# Tuning a nanobody against an EthD domain-containing protein

The starting design is a 124-residue nanobody, modelled against a helical stretch of an EthD domain-containing protein and the loop that follows it.

Target sequence: MTVNATVLYPTEADATFDLDYYLKTHMPLVSKNWSKYGLKSWQVIQYQTAPDGSKPYNIGALLTWESADGLKNALAGEEAATVFGDVPNFSNKSPIFIAGDIVGTS

Starting nanobody: EVQLLESGGGEVQPGGSLRLSCAASGFTLDNRVMSWYRQAPGKQREWVSTIFSPFFIRYAESVKGRFTISRDNAKNTLYLQMSSLRAEDTAVYYCARARRGLDYYKSPDDYDVWGQGTLVTVKP

In silico complex, binder last:
């Protein structure tokens, strides 16, 4: 059963985010370190302001995994320290991390 | 000016508890990798625990299940809750901030800001 992990970086008045570093350095680092655990793909989203004027998150990443066990093993491995230790190089805010089964597609 | 200031050390009986605090100034703890180290007399500094984020934390095997690292972003303060203290936990405890470009989180060389330390003495 494939799963999604979603990482969200908040919109805040003092938040900074280096999108070029994220795309060119961080996400390739994530792929390099986590492909052996079944990370299949990622998508990075630069969110728009909603019609109601809200924008709770600025940047998100959607990570697709072959299995829940793969994600679990990636988070338990030593490589996770490299991945999460890189966050200060592109964001001054901690992300939200959520995950779940992909229960439908078109 | 970037500083870390530990407090909360003292004397305690075996089996007792202490909470150490590390107040940060000149930067925000929220996104930074932070650690506790300790140094017993005549020994090298020993890694105790690292917090990368609220959802990703690591502990030295010798303290796992007894110590809890946490932080309060509103107070910009890192904590170490210590319980079931033993004589071998006697040491000066330091908090430290990892440099950007962290190579290995258990290496003291990967930390660019250190506090002055706070002494914890567990009576024999």
């Amino acid at each position: 059963m494939t799963v999604n992990a979603t990482v969200l970086y908040p919109t805040e008045a003092d938040a900074t985010f280096d999108l070029d570093y994220y795309l060119k350095t961080h996400m390739p680092l994530v792929s390099k370190n986590w492909s052996k655990y079944g990370l299949k793909s990622w998508q990075v989203i630069q969110y728009q302001t909603a019609p109601d004027g809200s924008k709770p998150y600025n940047i998100g990443a959607l990570l697709t995994w072959e299995s829940a066990d793969g994600l679990k093993n990636a988070l338990a491995g030593e490589e996770a320290a490299t991945v999460f230790g890189d966050v200060p190089n592109f964001s001054n805010k901690s992300p939200i991390f959520i995950a779940g089964d992909i229960v439908g597609t078109s | 000016e970037v500083q870390l200031l530990e407090s909360g050390g003292g004397e305690v009986q075996p089996g007792g508890s202490l909470r150490l605090s590390c107040a940060a100034s000149g930067f925000t703890l929220d996104n930074r990798v932070m650690s506790w180290y300790r140094q017993a007399p005549g020994k090298q500094r020993e890694w105790v625990s690292t917090i990368f984020s609220p959802f990703f934390i690591r502990y030295a095997e010798s303290v796992k299940g007894r110590f809890t690292i946490s932080r309060d972003n509103a107070k910009n303060t890192l904590y170490l809750q210590m319980s079931s203290l033993r004589a071998e936990d006697t040491a000066v405890y330091y908090c430290a901030r990892a440099r950007r470009g962290l190579d290995y989180y258990k290496s003291p060389d990967d930390y660019d800001v250190w506090g002055q330390g706070t002494l914890v003495t567990v009576k024999p």

All structures and binding effects here are computed, not measured. Numbering runs sequentially along each chain rather than following an antibody scheme.

CDR2 supplies a hydrophobic cluster: F52, F55 and F56 surround target F84, while R58 hydrogen-bonds to the target backbone at A76 and G77. In CDR1, D30 and N31 hydrogen-bond to target S94 and S91, respectively, and framework R71 also bonds to S94. From CDR3, R100 holds target P88 and Y105 rests on target A81.

Each mutant adds a few swaps to the template, the best nanobody so far.

## The CDR2 cluster around target F84

The mutant F52L+A98G+Y104S ranks lower than the starting template. F52 spans target A81, F84 and G85, whereas leucine reaches only F84, and nearby F55 loses target P95. Positions 98 and 104 have no lasting contact before or after. The reduced coverage at 52 is a plausible cause, though the swap is not tested alone.

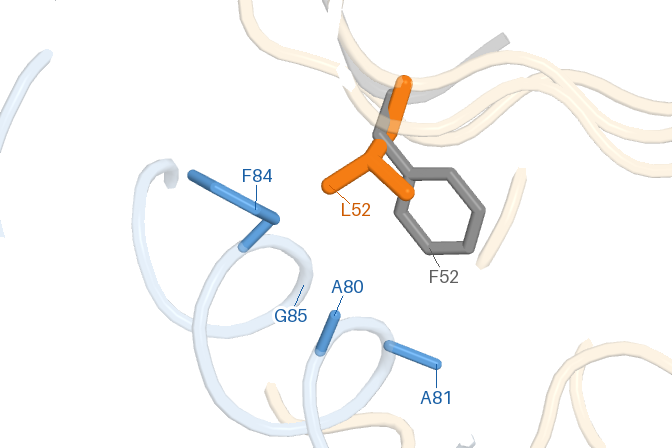
F52L beside target A80, A81, F84 and G85, with the old side chain gray, the new one orange and target residues blue. Throughout, dashed lines are the polar contacts of just the one model drawn; the description keeps to bonds found in a majority of the models.

With R32Q+F52L+F56S, computed binding goes down sharply. Serine 56 bonds to the backbone of target L75 and still meets F84, but gives up A80 and A81, which L52 now touches. Position 32 only grazes target P88 either way, yet CDR1 loses a hydrogen bond to target S94 and its contact with K93. The cost may be spread over both loops.

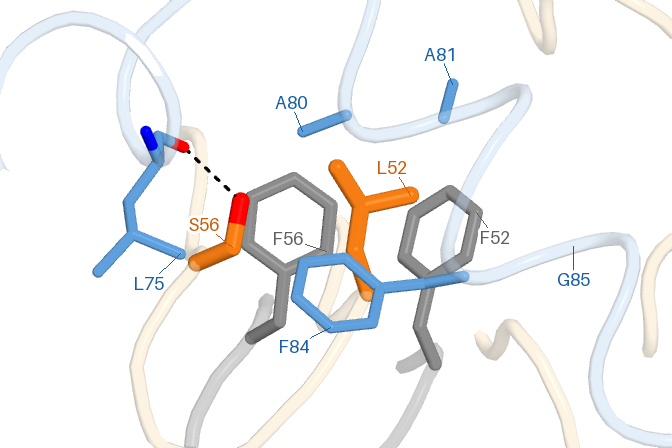
F52L and F56S with target L75, A80, A81, F84 and G85.

R32N+F52L is expected to be a much weaker binder. It replaces the ring lying over target A81, F84 and G85, along with an arginine at the edge of P88. The mutant cannot be placed reliably on the target, so no new contacts are available to explain the drop.

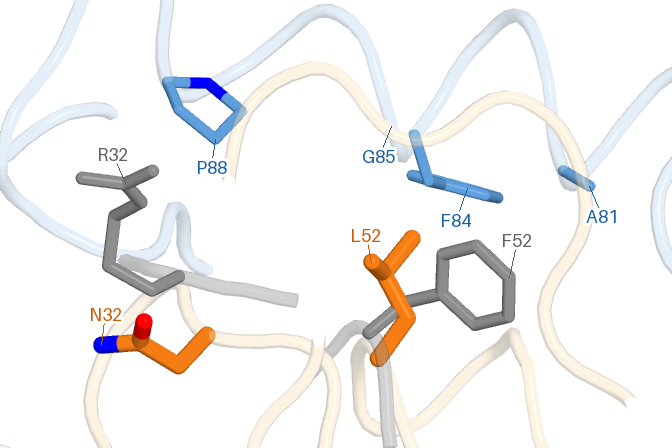
F52L and R32N with target A81, F84, G85 and P88.

For F56L+Y105E, the predicted effect is strongly negative. Leucine 56 keeps target A80 and F84 but not A81, and glutamate 105 also lets go of A81. F52 slips off target F84 as well. Thinner packing over the helix probably contributes, although neither swap can be blamed individually.

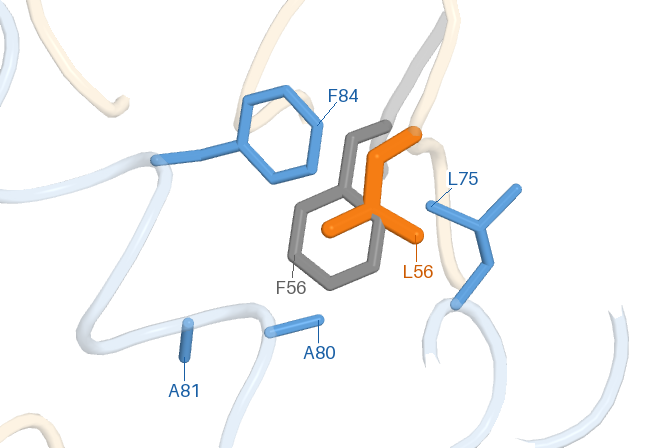
F56L with target L75, A80, A81 and F84.

## CDR3 and its neighbours along the target helices

D103K+Y104S ranks far higher and becomes the template. Neither original residue has a stable contact. Lysine 103 merely brushes target T82, serine 104 makes no lasting contact, and R71 loses its bond to target S94. These contacts do not explain the gain; a change in local charge or CDR3 shape is one possibility.

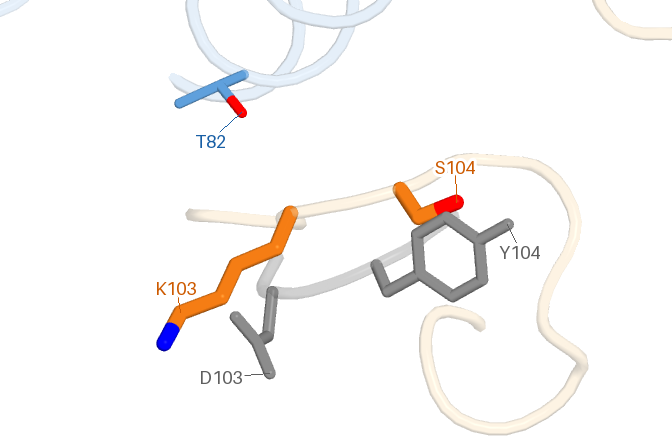
D103K and Y104S with target T82.

Adding F56S+R100A to this template sends computed binding down. Serine 56 again finds the backbone of target L75, but the ring's packing against A80, A81 and F84 disappears. Alanine 100 still touches target P88, without the arginine's backbone hydrogen bond or its reach to N89. Both small side chains seem to give up more than they recover.

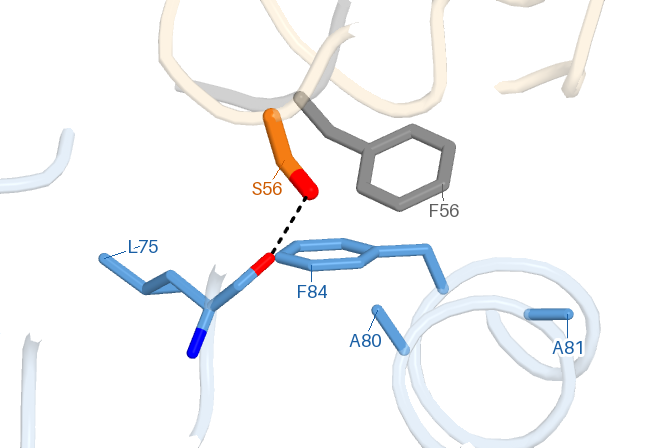
F56S with target L75, A80, A81 and F84.

T28V+L102R has a negative predicted effect. Position 28 stays off the target in both forms. In the template, L102 lies against target A81 and G85, and arginine loses both contacts. Alanine and glycine offer a shallow, uncharged surface that likely suits leucine better than a long, charged side chain.

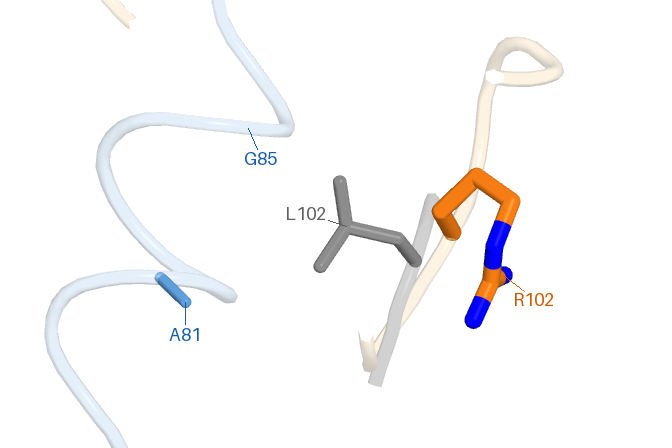
L102R with target A81 and G85.

The mutant F52L+F55T+R100K ranks far lower. In this template F52 touches target F84, V87 and P95, of which leucine retains only F84. Threonine 55 leaves target F84 and scarcely reaches F97. Lysine 100 preserves the charge and the packing against target P88, but not the hydrogen bond. Any of these losses could contribute.

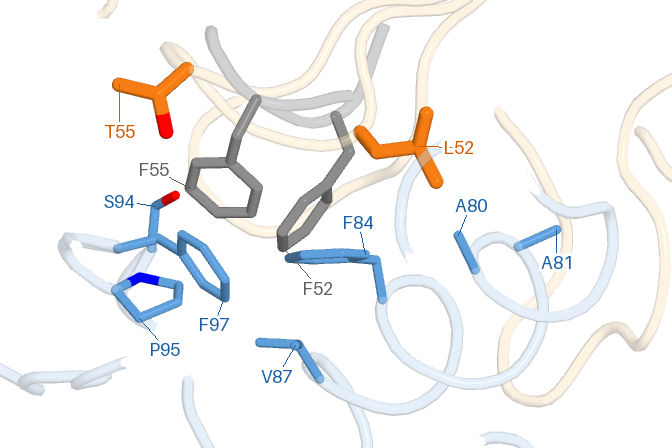
F52L and F55T with target residues including F84, V87, P95 and F97.

With R32Y+R99S, the nanobody is expected to bind much more weakly. R32 rests against target P88, which tyrosine only skims, and serine 99 loses a faint contact with target G85. Meanwhile, D30 loses its backbone hydrogen bond to target S94, and N31 loses its bond to S91 and its contact with K93. One or both arginines may help position CDR1.

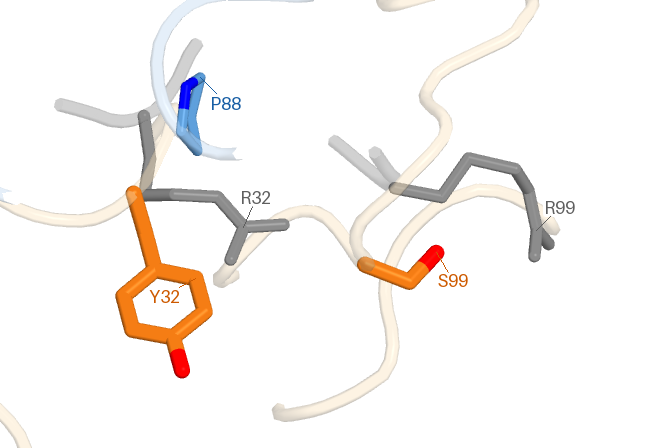
R32Y and R99S with target P88.

## CDR2 across target L75 to P95

S53L+Y105E raises computed binding, and both swaps enter the template. Serine 53 has no lasting contact, whereas leucine fits among target F84, V87, S94 and P95. D30 also gains a salt bridge to target K93, while glutamate 105 keeps little of the tyrosine's contact with A81. Filling a largely hydrophobic hollow is the likeliest benefit, though the pair is not separated.

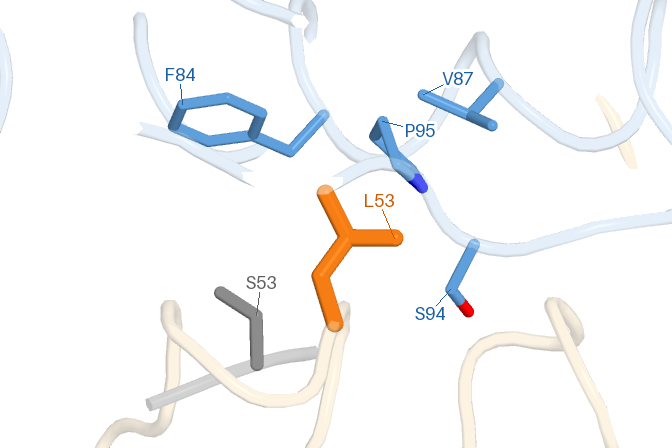
S53L with target F84, V87, S94 and P95.

F56M+R58M ranks lower than this template. Methionine 56 preserves the contacts with target A80 and F84. Methionine 58 touches target A81, but its side chain cannot donate arginine's hydrogen bond to the G77 backbone. That loss may matter, as may CDR1's loss of the salt bridge and of its packing against target P88.

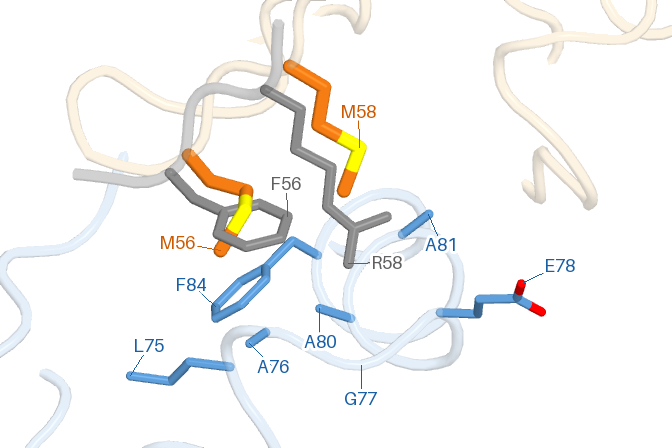
F56M and R58M with target residues including G77, A80, A81 and F84.

The predicted effect of L53M+F56V+R58K is positive, and all three swaps carry forward. Methionine 53 retains leucine's partners. Valine 56 trades target A80 for L75 while staying on F84, and F52 picks up A80. Lysine 58 bonds to the backbone of target A76 as well as G77, and leans on A76. D30 exchanges its salt bridge for closer contact with target S94. In this combination, position 56 evidently needs no aromatic ring.

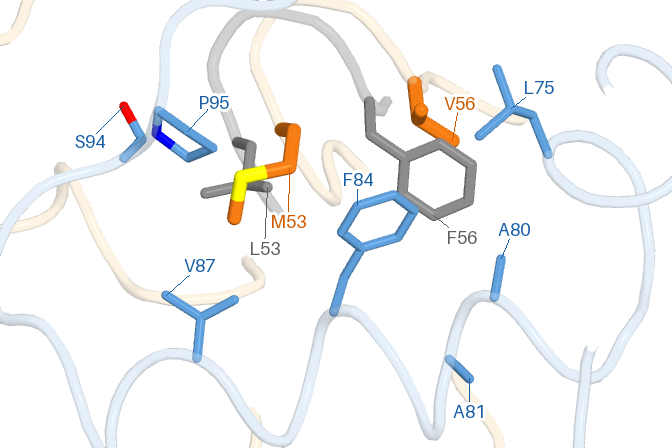
L53M and F56V with target residues including L75, F84, V87 and P95.

## CDR1 and the target's P88 to P95 stretch

For N31M+R100W, computed binding falls steeply. In the template, N31 bonds to the backbone of target S91 and sits against P88, N92 and K93, while R100 bonds to the P88 backbone. The mutant has no dependable modelled placement, so disruption of these polar anchors by greasier side chains remains an inference.

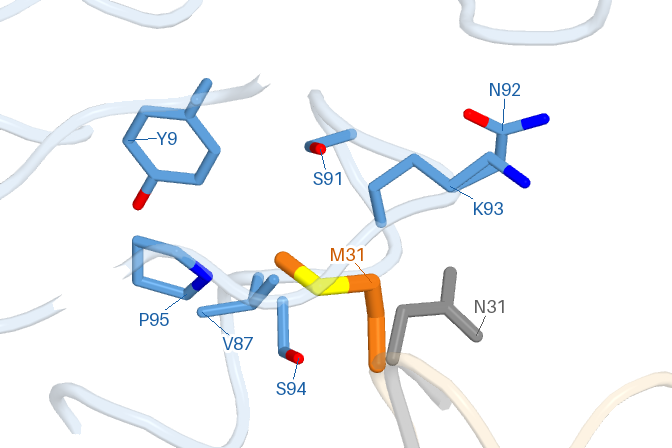
N31M, laid onto the template's pose, with target residues including S91, N92 and K93.

D30L+N31F+R32K ranks far lower. The original trio lines the target from P88 to S94, with hydrogen bonds from D30 and N31. Leucine and phenylalanine side chains cannot make such bonds, which suggests a cause, but this mutant's position is also too uncertain to read contacts from.

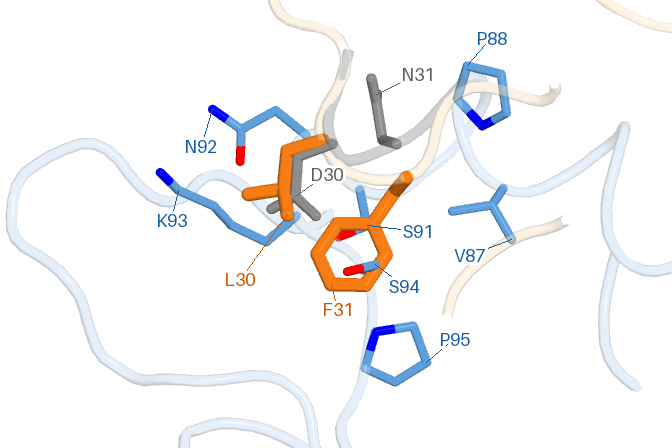
N31F and D30L, laid onto the template's pose, with target residues including P88, S91, K93 and S94.

D30S+M53L+V56L is expected to be a weaker binder. Serine 30 loses aspartate's hydrogen bonds to target S94 and its contact with K93. Leucine 53 now reaches only target V87, while leucine 56 keeps valine's partners, L75 and F84. Since leucine fits well at 53 in an earlier template, its poorer packing here probably depends on the surrounding residues.

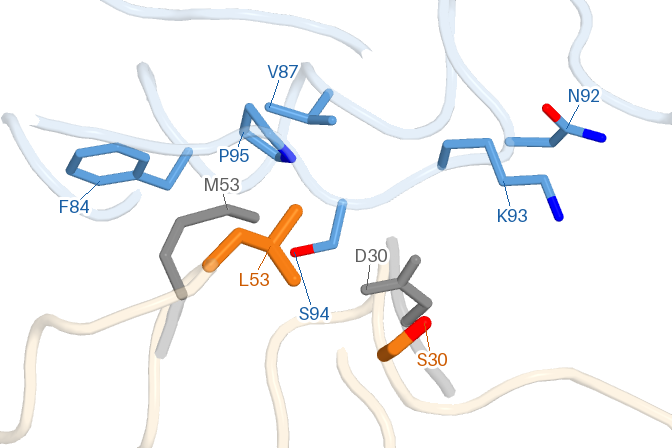
M53L and D30S with target residues including F84, V87, K93 and S94.

F55Y+R100V leaves computed binding about the same, and the template is kept. Tyrosine 55 loses the phenylalanine's hold on target F84, P95 and F97, and valine 100 touches P88 without a hydrogen bond. New bonds to target S94 from R71 and the D30 backbone may compensate, but the contacts do not fully explain the tie.

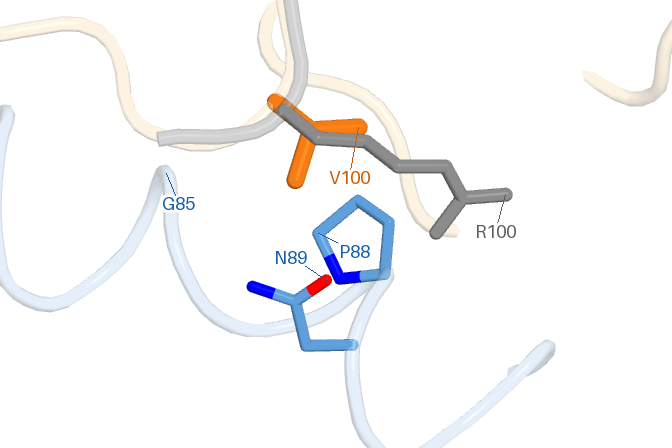
R100V with target G85, P88 and N89.

## The whole interface

The best design carries S53M+F56V+R58K+D103K+Y104S+Y105E. It ranks far higher than the start, and its interface is predicted with confidence.

Final nanobody: EVQLLESGGGEVQPGGSLRLSCAASGFTLDNRVMSWYRQAPGKQREWVSTIFMPFVIKYAESVKGRFTISRDNAKNTLYLQMSSLRAEDTAVYYCARARRGLKSEKSPDDYDVWGQGTLVTVKP

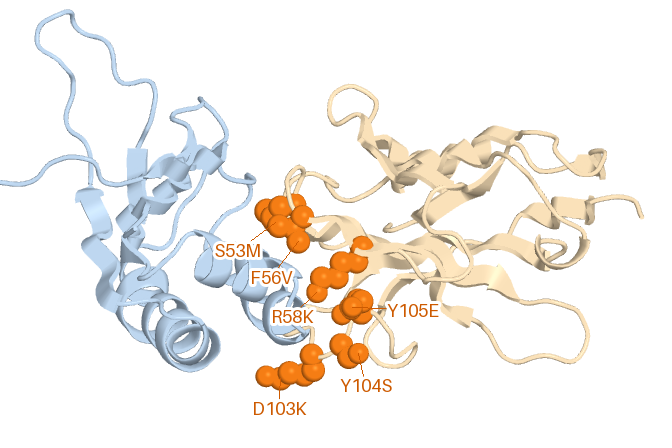
The final complex, with the target pale blue, the nanobody pale orange and side chains that differ from the start as orange spheres.

Because swaps come in groups, preferences at single positions are tentative. The predictions favor hydrophobic cover around target F84: phenylalanine at nanobody position 52, methionine or, in some settings, leucine at 53, and valine at 56 alongside lysine at 58, which donates hydrogen bonds to the target backbone. F55 extends this cover toward target F97, and L102 covers target A81 and G85.

Along the target loop, they favor polar partners, namely nanobody D30 and N31, with R32 beside target P88. R100 bonds there too, although changing it together with F55 can be neutral. They also strongly favor K103 with S104 in CDR3, despite little direct contact.

The swaps to avoid, on these predictions, are leucine at 52, serine at 56, arginine at 102, and hydrophobic replacements for the hydrogen-bonding side chains at 30, 31 and 58.